Scientist: How does an antibody grip a surface where acidic and basic side chains lie among small hydrophobic patches? Burying the patches can also strip water from the charges. That is the problem on this bacterial NIPSNAP domain-containing protein.

The target sequence: MITVVRTFDVQHGKLQEAIAWATKMAAYQKETGSPSQPSVVRNINGAIDQLYYVVNWESLAIWEEWIKKGRQDPQLQQLLAERDTVFVAETVNLYETVG

The starting antibody Fv: VH: EVQLVESGGVLVKPGGSLKLSCAASGFKFDKFNMSWVRQTPEKRLEWVATIGSDGGKTYYTDDVKGRFTVSRDNARNNLFLQMSHLRSEDTGIYYCSRFSFTLGFEFWGRGTTLTVSS VL: DIQMTQSPTSLSVSVGETVTITCRISENIDDYLAWYQQKEGKSPQLLVYAADFLGDGVPSRFSGSGSGTQYSLKINSLQSEDFGNYYCQHYVSKPWTFGGGTKVEIK

Folding the sequences together gives this model.
């Protein structure tokens, strides 16, 4: 199992908009047949301007295929373009389940 | 038509200071993250700094932390790079660029040349 | 830092030939990979984003491919205006890093 964690640095004063965006992204992912439900969480005890989008995938290959298919969907491309107005930076980390 | 015009690059002695400017037009400047990217004499490209659309967040490559400050004036559509404690390794062409999570460094200015030499 | 290794460092080719440039990356970059073209004396220009999408106005003879840790830029039927330097670059996580470049020059 591969856990993909996207960590977003939110623009100053944009936390509500960031949460709204991530909620729309999670709904899109669920509605388009993603095998995993995203978790959207915020940091409350450290970097309070960070938002986390967390998805578990059965394998790296399944995640890569889903990403490639999404690039062909104009609805997803419009939603992804909105990131530039809400976030300053992103970090993507891939984790393998070992226990 | 997006235009980015850098200025302020000159010859500076090591240890010196300099401020670069970038005039932006053809887009809503205050809606976009902006970056500085430099090209060394060996033609290598290096990301230098990024600033959020409202100017509230800044990020730097490790080599320039504590020496360089990126800033912006959204009322005048200008991006700046204040540089201090310049080293010969800072020599290069400095490009202003609009950064996008979708497109990477989508638009590049014409560049301004900084030479750090004694 | 994510290391990016471009190969070859240079190519000597004729107009009409097909060129392939590769970029090997030290980590999986989630296809957040761009290709840039820089002609002599000019600024870099975006060719490809997200591994395989063409930038606006880029001719269809350019194509990107790859996944994971290895990506390629292909130029089919190279034209005289295609000579110059080509760079790969990831934008998945800070710091964003570039490949060392590939010079494509006339044979």
């Amino acid at each position: 199992m591969i856990t993909v964690v996207r960590t977003f640095d939110v623009q100053h004063g944009k936390l509500q908009e960031a949460i709204a965006w991530a909620t729309k992204m999670a709904a899109y992912q669920k509605e388009t047949g993603s095998p995993s439900q995203p978790s959207v969480v915020r940091n409350i005890n450290g970097a309070i301007d960070q938002l986390y989008y967390v998805v578990n995938w059965e394998s790296l290959a399944i995640w890569e295929e889903w990403i490639k298919k999404g690039r062909q969907d104009p609805q997803l491309q419009q939603l992804l373009a909105e990131r530039d107005t809400v976030f300053v930076a992103e970090t993507v980390n891939l984790y393998e389940t070992v226990g | 038509e997006v235009q980015l015009v850098e200025s302020g690059g000159v010859l500076v002695k090591p240890g010196g200071s300099l401020k670069l400017s970038c005039a932006a037009s053809g887009f809503k400047f205050d809606k976009f993250n902006m970056s500085w990217v430099r090209q060394t004499p060996e033609k290598r490209l290096e990301w230098v700094a990024t600033i959020g659309s409202d100017g509230g967040k800044t990020y730097y490559t490790d080599d320039v932390k504590g020496r360089f400050t990126v800033s912006r004036d959204n009322a005048r559509n200008n991006l700046f790079l204040q540089m201090s404690h310049l080293r010969s390794e800072d020599t290069g062409i400095y490009y202003c660029s609009r950064f996008s999570f979708t497109l990477g460094f989508e638009f590049w200015g014409r560049g301004t040349t900084l030479t750090v030499s004694s | 830092d994510i290391q990016m290794t471009q190969s070859p460092t240079s190519l000597s080719v004729s107009v009409g030939e097909t060129v392939t440039i590769t970029c090997r990356i030290s980590e999986n970059i989630d296809d957040y990979l761009a290709w840039y073209q820089q002609k002599e004396g000019k600024s870099p220009q975006l060719l490809v984003y997200a591994a395989d999408f063409l930038g606006d106005g880029v001719p269809s003879r350019f194509s990107g491919s790859g996944s994971g840790t290895q990506y390629s830029l292909k130029i089919n039927s190279l034209q005289s205006e295609d000579f110059g330097n080509y760079y790969c670059q990831h934008y998945v996580s800070k710091p964003w890093t570039f490949g060392g470049g590939t010079k494509v020059e006339i044979k």

Colleague: The site spans helices, strands and loops. All structures and effects here come from comparing computer predictions, not from measurement. HC and LC mark the antibody's heavy and light chains, each numbered sequentially, and residues without either label belong to the target. Every variant is compared with the parent sequence, meaning the best design so far.

Scientist: Hypothetically, would HC Thr102 to Ile make the antibody worse or better at binding?

Colleague: Far worse, by prediction. This CDR-H3 threonine only grazes target Leu80, Ala81, Arg83 and Asp84. With isoleucine, the complex cannot be modelled reliably, so there are no new contacts to explain the drop. Threonine stays.

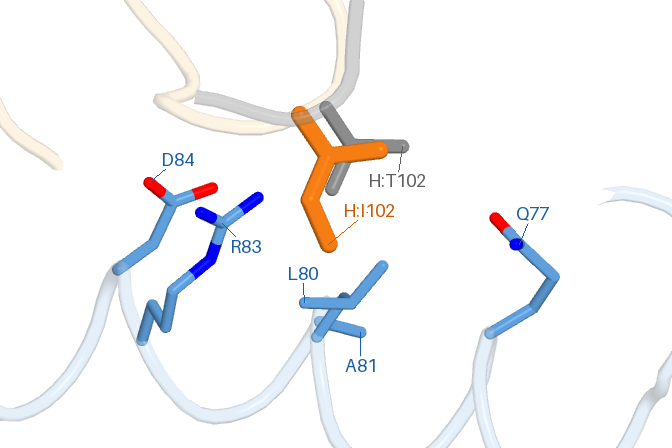
HC Thr102 to Ile near target Leu80, Ala81, Arg83 and Asp84, with the old side chain gray, the new one orange and target residues blue. Each close-up shows one of several predicted models, with close polar atoms joined by dashes; the text goes by what most predictions agree on, which may be fewer bonds.

Scientist: Would LC Asp31 to Tyr be a gain or a loss?

Colleague: A predicted gain, and it enters the parent sequence. In CDR-L1, aspartate forms salt bridges with target Lys68 and Arg71, whereas tyrosine lies against Ile67 and Arg71. Burying a carboxylate is costly, so a neutral residue may suit this partly hydrophobic spot even without the salt bridges.

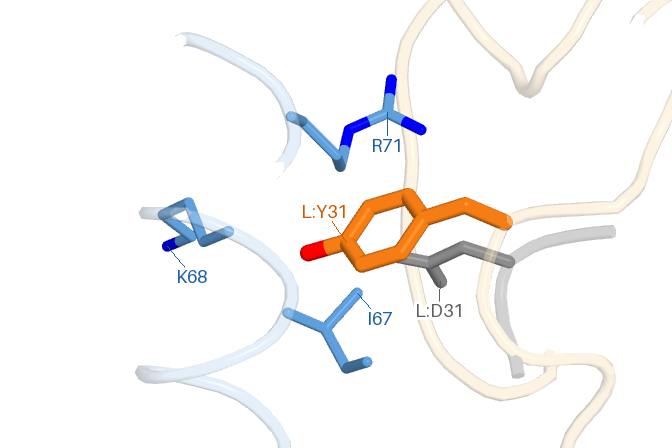
LC Asp31 to Tyr beside target Ile67, Lys68 and Arg71.

Scientist: Is HC Asp54 to Ser likely to harm binding?

Colleague: No, it is predicted to be neutral. Both side chains sit in CDR-H2 at the fringe of target Gln11 and His12, so the charge apparently matters little. The parent keeps aspartate.

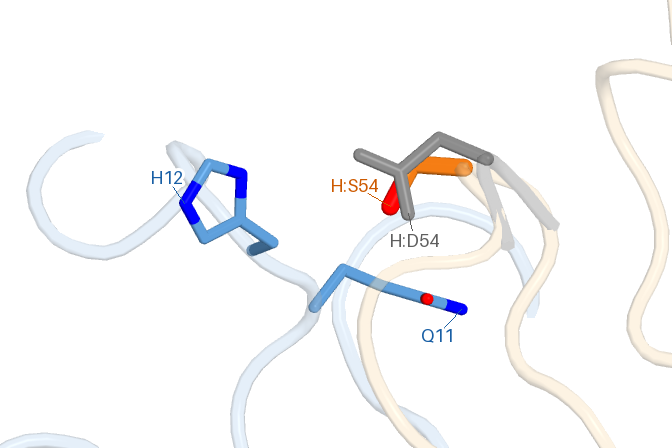
HC Asp54 to Ser near target Gln11 and His12.

Scientist: How does HC Thr102 to Ile compare with the parent now that LC Tyr31 is present?

Colleague: Its predicted affinity falls short, so it is dropped. Threonine skims target Leu80, Ala81 and Arg83. Isoleucine rests against Ala81, but HC Tyr59 loses contact with Ala89. Giving up the hydroxyl for a bulkier branch close to the backbone may disturb the fit, though the contacts do not settle the cause.

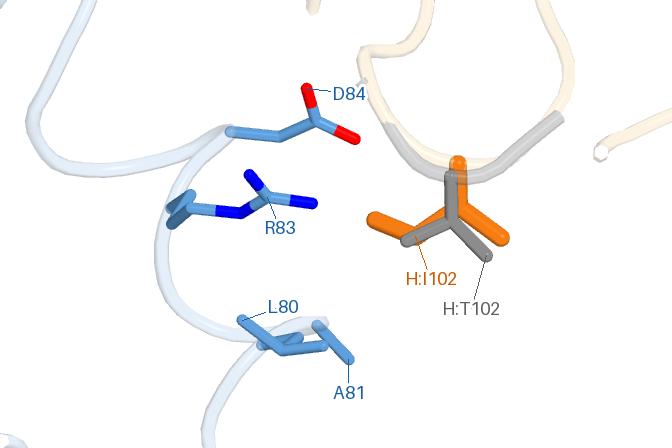
HC Thr102 to Ile beside target Leu80, Ala81, Arg83 and Asp84.

Scientist: Does the HC Ser53 to Leu variant lose or gain affinity?

Colleague: It gains a great deal in the prediction and becomes the parent. Leucine retains serine's backbone hydrogen bond to target Gln11 and adds side-chain contact with it. HC Asp54 and HC Lys57 now meet His12, and HC Asn33 meets Val88. That snugger seating of CDR-H2 seems to outweigh HC Tyr59 losing its hydrogen bond to Asp9 and its contact with Ala89.

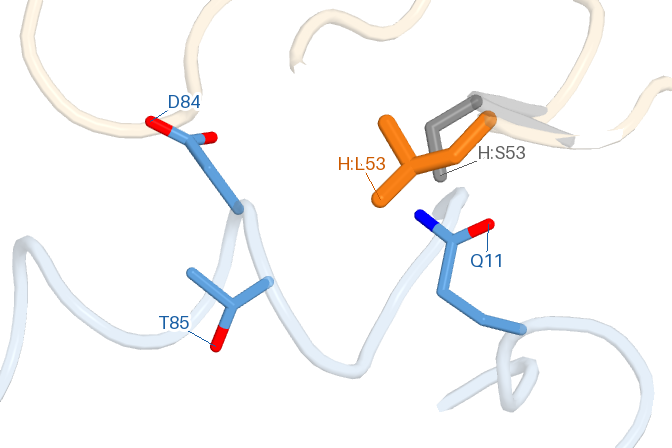
HC Ser53 to Leu beside target Gln11, Asp84 and Thr85.

Scientist: Should HC Gly56 to Asn be avoided?

Colleague: Not necessarily; the modelled effect is neutral. Glycine in CDR-H2 hardly reaches target His12, while asparagine leans on it and forms a hydrogen bond. That bond may merely replace one to water. Glycine remains.

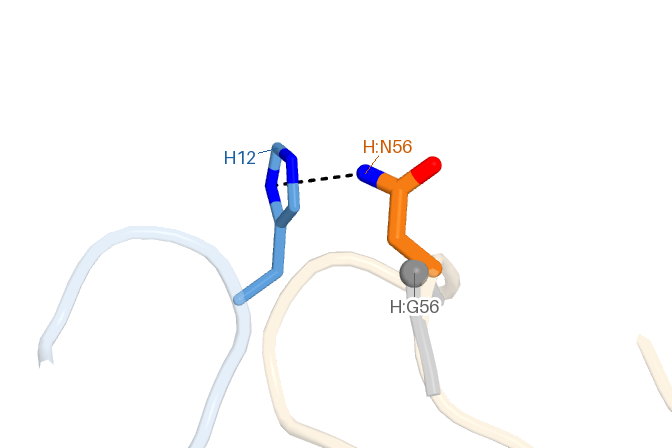
HC Gly56 to Asn beside target His12.

Scientist: Would LC Asp52 to Pro make binding worse or better?

Colleague: Neither, by prediction, so it is not adopted. In the parent, this CDR-L2 aspartate forms a salt bridge with target Arg71. Proline offers nonpolar contact instead, and the backbone hydrogen bond from LC Ala50 to Arg71 disappears. This arginine seems to accept either kind of partner.

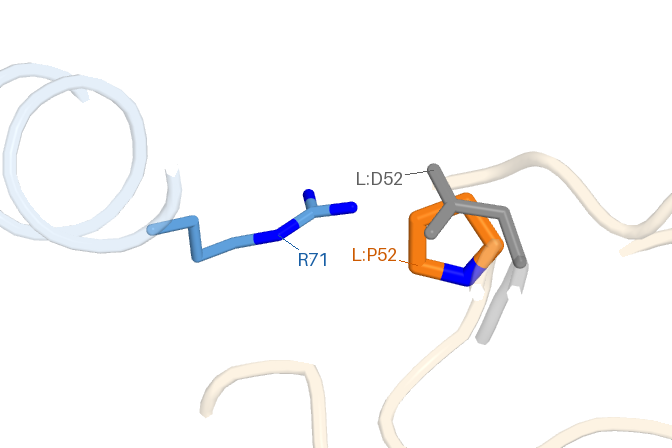
LC Asp52 to Pro beside target Arg71.

Scientist: Is HC Phe101 to Leu a gain or a loss?

Colleague: A computed gain, and it is carried forward. This CDR-H3 residue nestles among target Arg83, Phe87, Val88 and Ala89, with a backbone hydrogen bond to Asp84. Leucine preserves all that and trades phenylalanine's close packing with Asp84 for contact with Glu90.

The smaller side chain may let its neighbours settle differently. HC Thr102 gains a hydrogen bond to Arg83, while LC Tyr32 gains one to Glu90 and touches target Val92. In exchange, LC Asn28 lets go of Trp63 and Glu64, and LC Asp30 of Ile67.

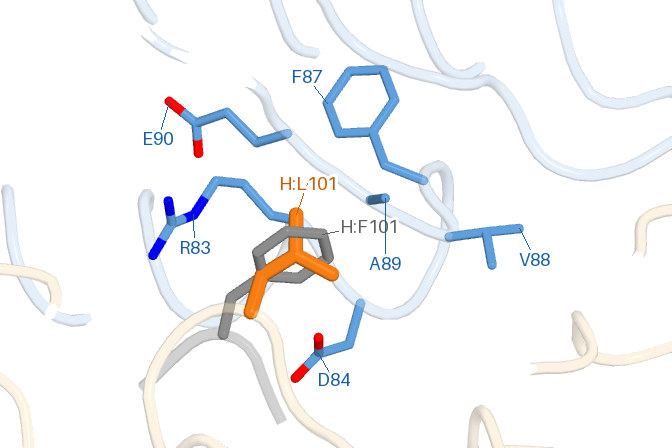
HC Phe101 to Leu among target Arg83, Asp84, Phe87, Val88, Ala89 and Glu90.

Scientist: Is LC Tyr32 to Gln likely to be harmful?

Colleague: No, it is expected to be neutral. The CDR-L1 tyrosine hydrogen-bonds to target Arg83 and Glu90 and lies against Val92, while glutamine only brushes them. The contacts do not explain why so much can be spared. The parent retains tyrosine.

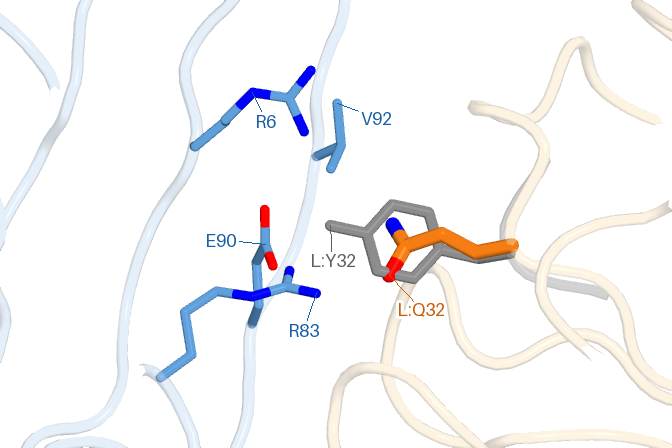
LC Tyr32 to Gln near target Arg6, Arg83, Glu90 and Val92.

Scientist: How does the HC Leu101 to Trp variant compare with the parent?

Colleague: It falls far short in predicted affinity, so leucine stays. Tryptophan keeps the backbone bond to target Asp84 but loses leucine's contacts with Phe87 and Val88. The hydrogen bonds from HC Asn33 to the Phe87 backbone and from HC Thr102 to Arg83 also go. The indole is probably too large to seat properly.

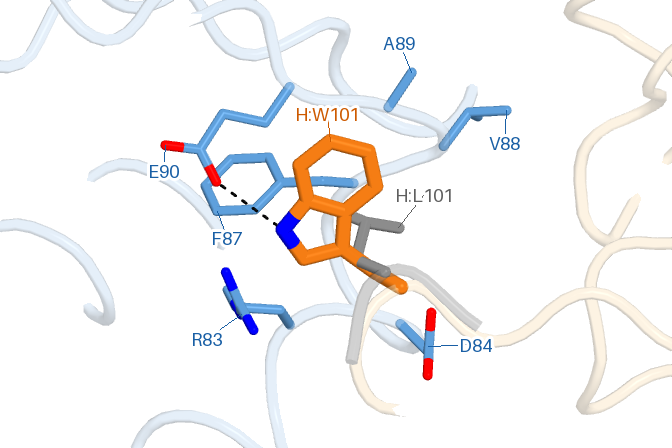
HC Leu101 to Trp among target Arg83, Asp84, Phe87, Val88, Ala89 and Glu90.

Scientist: Does LC Ser93 to Ala lose or gain affinity?

Colleague: Neither, in the prediction. Both small residues rest against target Thr91 from CDR-L3, suggesting that the hydroxyl adds little. The parent is unchanged.

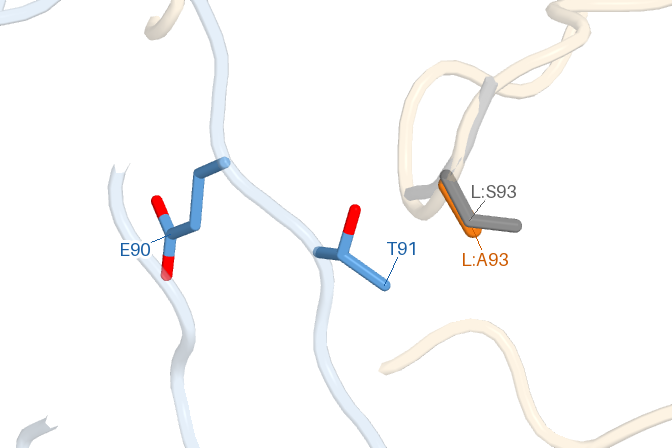
LC Ser93 to Ala beside target Glu90 and Thr91.

Scientist: Should we avoid HC Ile51 to Leu?

Colleague: Not necessarily; binding is predicted to stay about the same. Either isomer at this CDR-H2 position makes only glancing contact with target Val88, so the target probably senses little difference. Isoleucine stays.

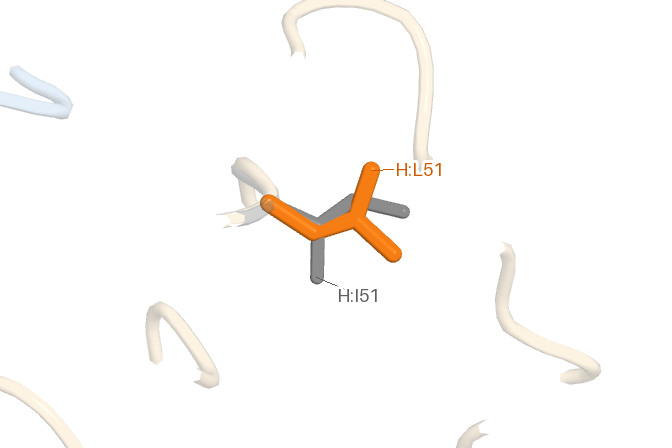
HC Ile51 to Leu, with no target residue close enough to be drawn.

Scientist: Would HC Leu101 to Glu leave the antibody worse or better at binding?

Colleague: Far worse, as modelled, and it is set aside. No trustworthy arrangement of the complex emerges, so the new contacts are unknown. A plausible reason is that glutamate brings a charge to leucine's place beside hydrophobic target Phe87, Val88 and Ala89, where Asp84 and Glu90 could also repel it.

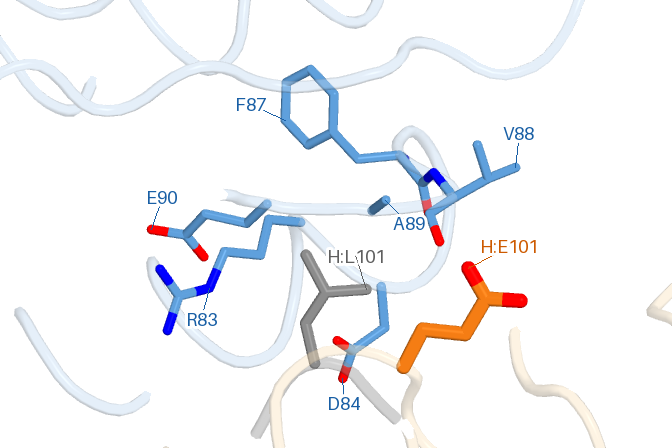
HC Leu101 to Glu with target Arg83, Asp84, Phe87, Val88, Ala89 and Glu90.

Scientist: Would LC Tyr31 to Asn be a gain or a loss?

Colleague: Neither is predicted, and tyrosine stays. Asparagine gives up most of the ring's contact with target Ile67 and Arg71, while LC Asp30 picks up contact with target Val92. The earlier gain here may therefore owe more to removing aspartate's charge than to adding a ring, although the parent has changed since then.

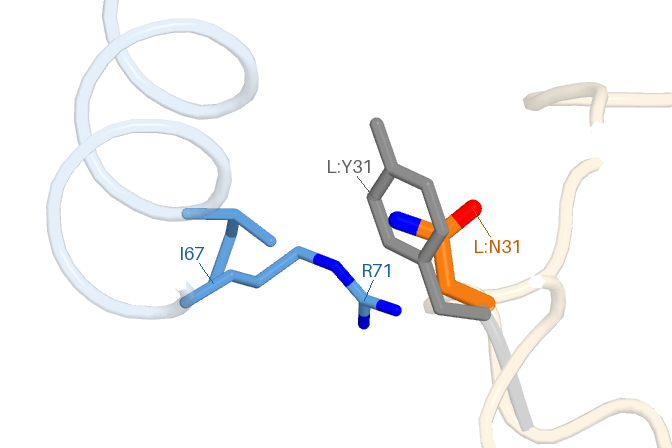
LC Tyr31 to Asn near target Ile67 and Arg71.

Scientist: Is HC Gly52 to Phe likely to hurt binding?

Colleague: Yes, the predicted harm is large, so glycine remains. It lies in CDR-H2, only just within reach of target Gln11 and Val88. Phenylalanine presses against both, plus Thr85, Val86 and Phe87. However, HC Asn33 and HC Leu53 lose their hydrogen bonds to Gln11, and the leucine's packing goes too. HC Lys57 engages Gln11 instead. The ring apparently acts as a wedge, displacing more useful contacts than those it makes.

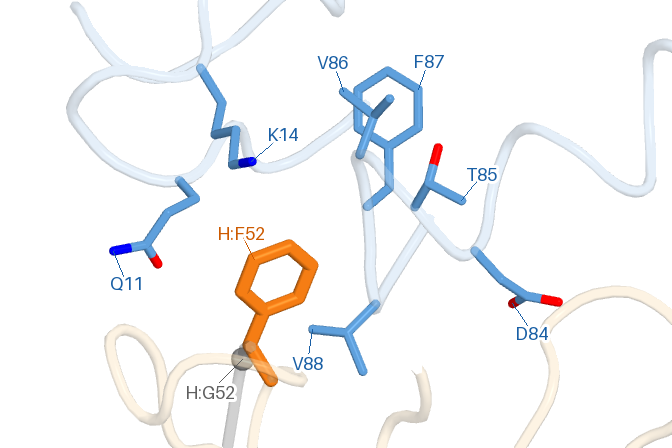
HC Gly52 to Phe among target Gln11, Lys14, Asp84, Thr85, Val86, Phe87 and Val88.

Scientist: How does LC Lys94 to Tyr compare with the parent in affinity?

Colleague: It is predicted to fall short and is not kept. The CDR-L3 lysine forms a salt bridge with target Asp9, whereas tyrosine finds no lasting partner. The backbone hydrogen bond between LC Val92 and target Val92 also vanishes, as does HC Lys57's contact with His12. HC Tyr59 gains a hydrogen bond to Asp9, but that seems a poor substitute for the charge pair.

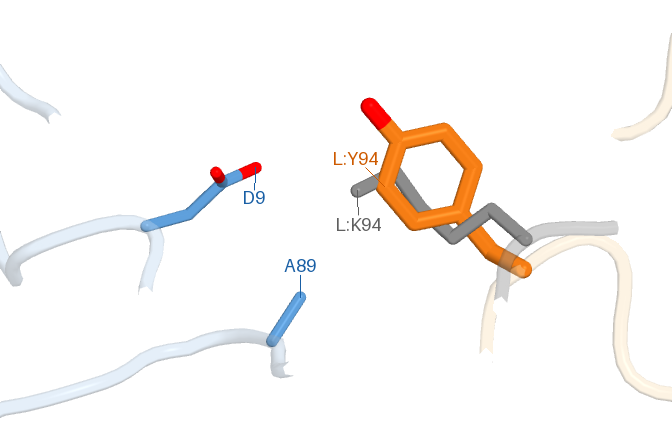
LC Lys94 to Tyr near target Asp9 and Ala89.

Scientist: Does the LC Tyr91 to His variant lose or gain affinity?

Colleague: The prediction shows neither, so tyrosine is retained. Both rings in CDR-L3 scarcely reach target Glu90. LC Tyr32 gains a hydrogen bond to Arg6 while LC Ser93 loses contact with Thr91, and these changes may offset each other.

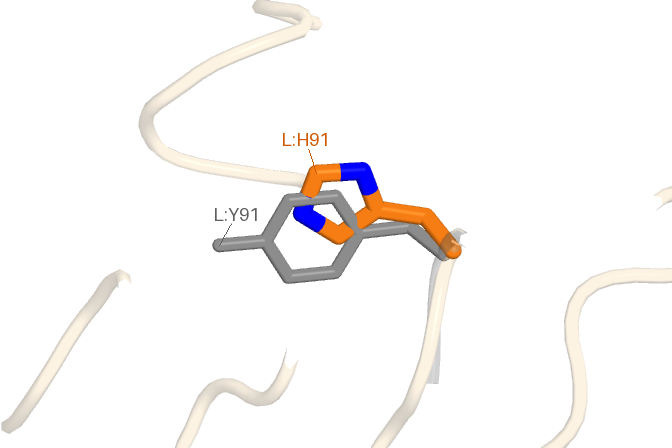
LC Tyr91 to His, with no target residue near enough to be drawn.

Scientist: Should HC Thr102 to Tyr be avoided?

Colleague: Not necessarily; it is neutral in the prediction, and threonine stays. Tyrosine exchanges the hydrogen bond to target Arg83 for contact along the helix at Gln77, Leu80 and Ala81. HC Leu101 gains a backbone bond to Arg83, but both it and LC Tyr32 lose Glu90. The trade looks even, and it suggests that size alone does not explain isoleucine's poor showing here.

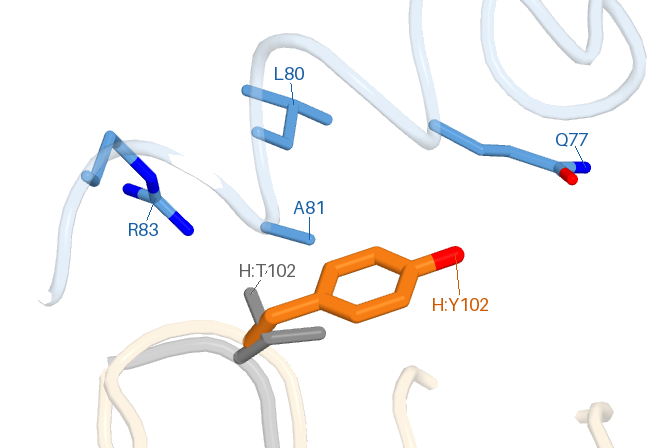
HC Thr102 to Tyr beside target Gln77, Leu80, Ala81 and Arg83.

Scientist: Which design comes out best overall?

Colleague: The one combining LC Asp31 to Tyr, HC Ser53 to Leu and HC Phe101 to Leu. It is predicted to bind far better than the starting antibody, with a confidently modelled interface.

Its sequence: VH: EVQLVESGGVLVKPGGSLKLSCAASGFKFDKFNMSWVRQTPEKRLEWVATIGLDGGKTYYTDDVKGRFTVSRDNARNNLFLQMSHLRSEDTGIYYCSRFSLTLGFEFWGRGTTLTVSS VL: DIQMTQSPTSLSVSVGETVTITCRISENIDYYLAWYQQKEGKSPQLLVYAADFLGDGVPSRFSGSGSGTQYSLKINSLQSEDFGNYYCQHYVSKPWTFGGGTKVEIK

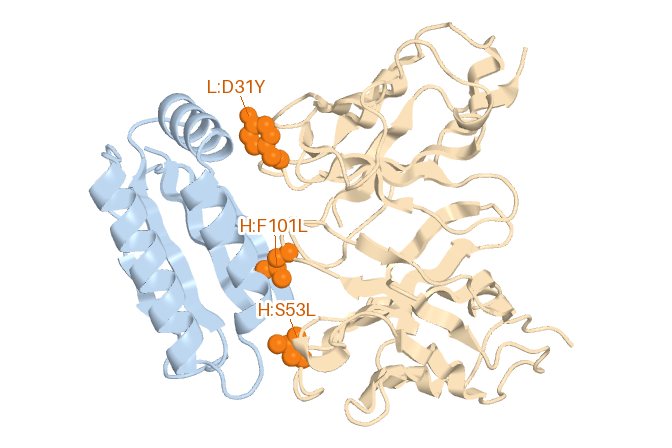
The whole final complex, with the target pale blue, the antibody pale orange and the side chains that differ from the start as orange spheres.

Scientist: So what does this target want from a binder?

Colleague: The predictions favor a medium-sized hydrophobic side chain at HC 101, against target Phe87, Val88 and Ala89, with leucine the best of those tried. They favor leucine at HC 53 against Gln11, and glycine at HC 52, which appears to leave room for HC Asn33 and HC Leu53 to hydrogen-bond to that glutamine. On the light chain, they favor lysine at LC 94 opposite Asp9 and a neutral residue at LC 31 beside Ile67 and Arg71.

They argue against tryptophan or glutamate at HC 101, phenylalanine at HC 52, isoleucine at HC 102 and tyrosine at LC 94. Several other positions tolerate gaining or losing polar contacts, so the predictions favor a close fit around Gln11 and Phe87 to Ala89 over simply adding interactions.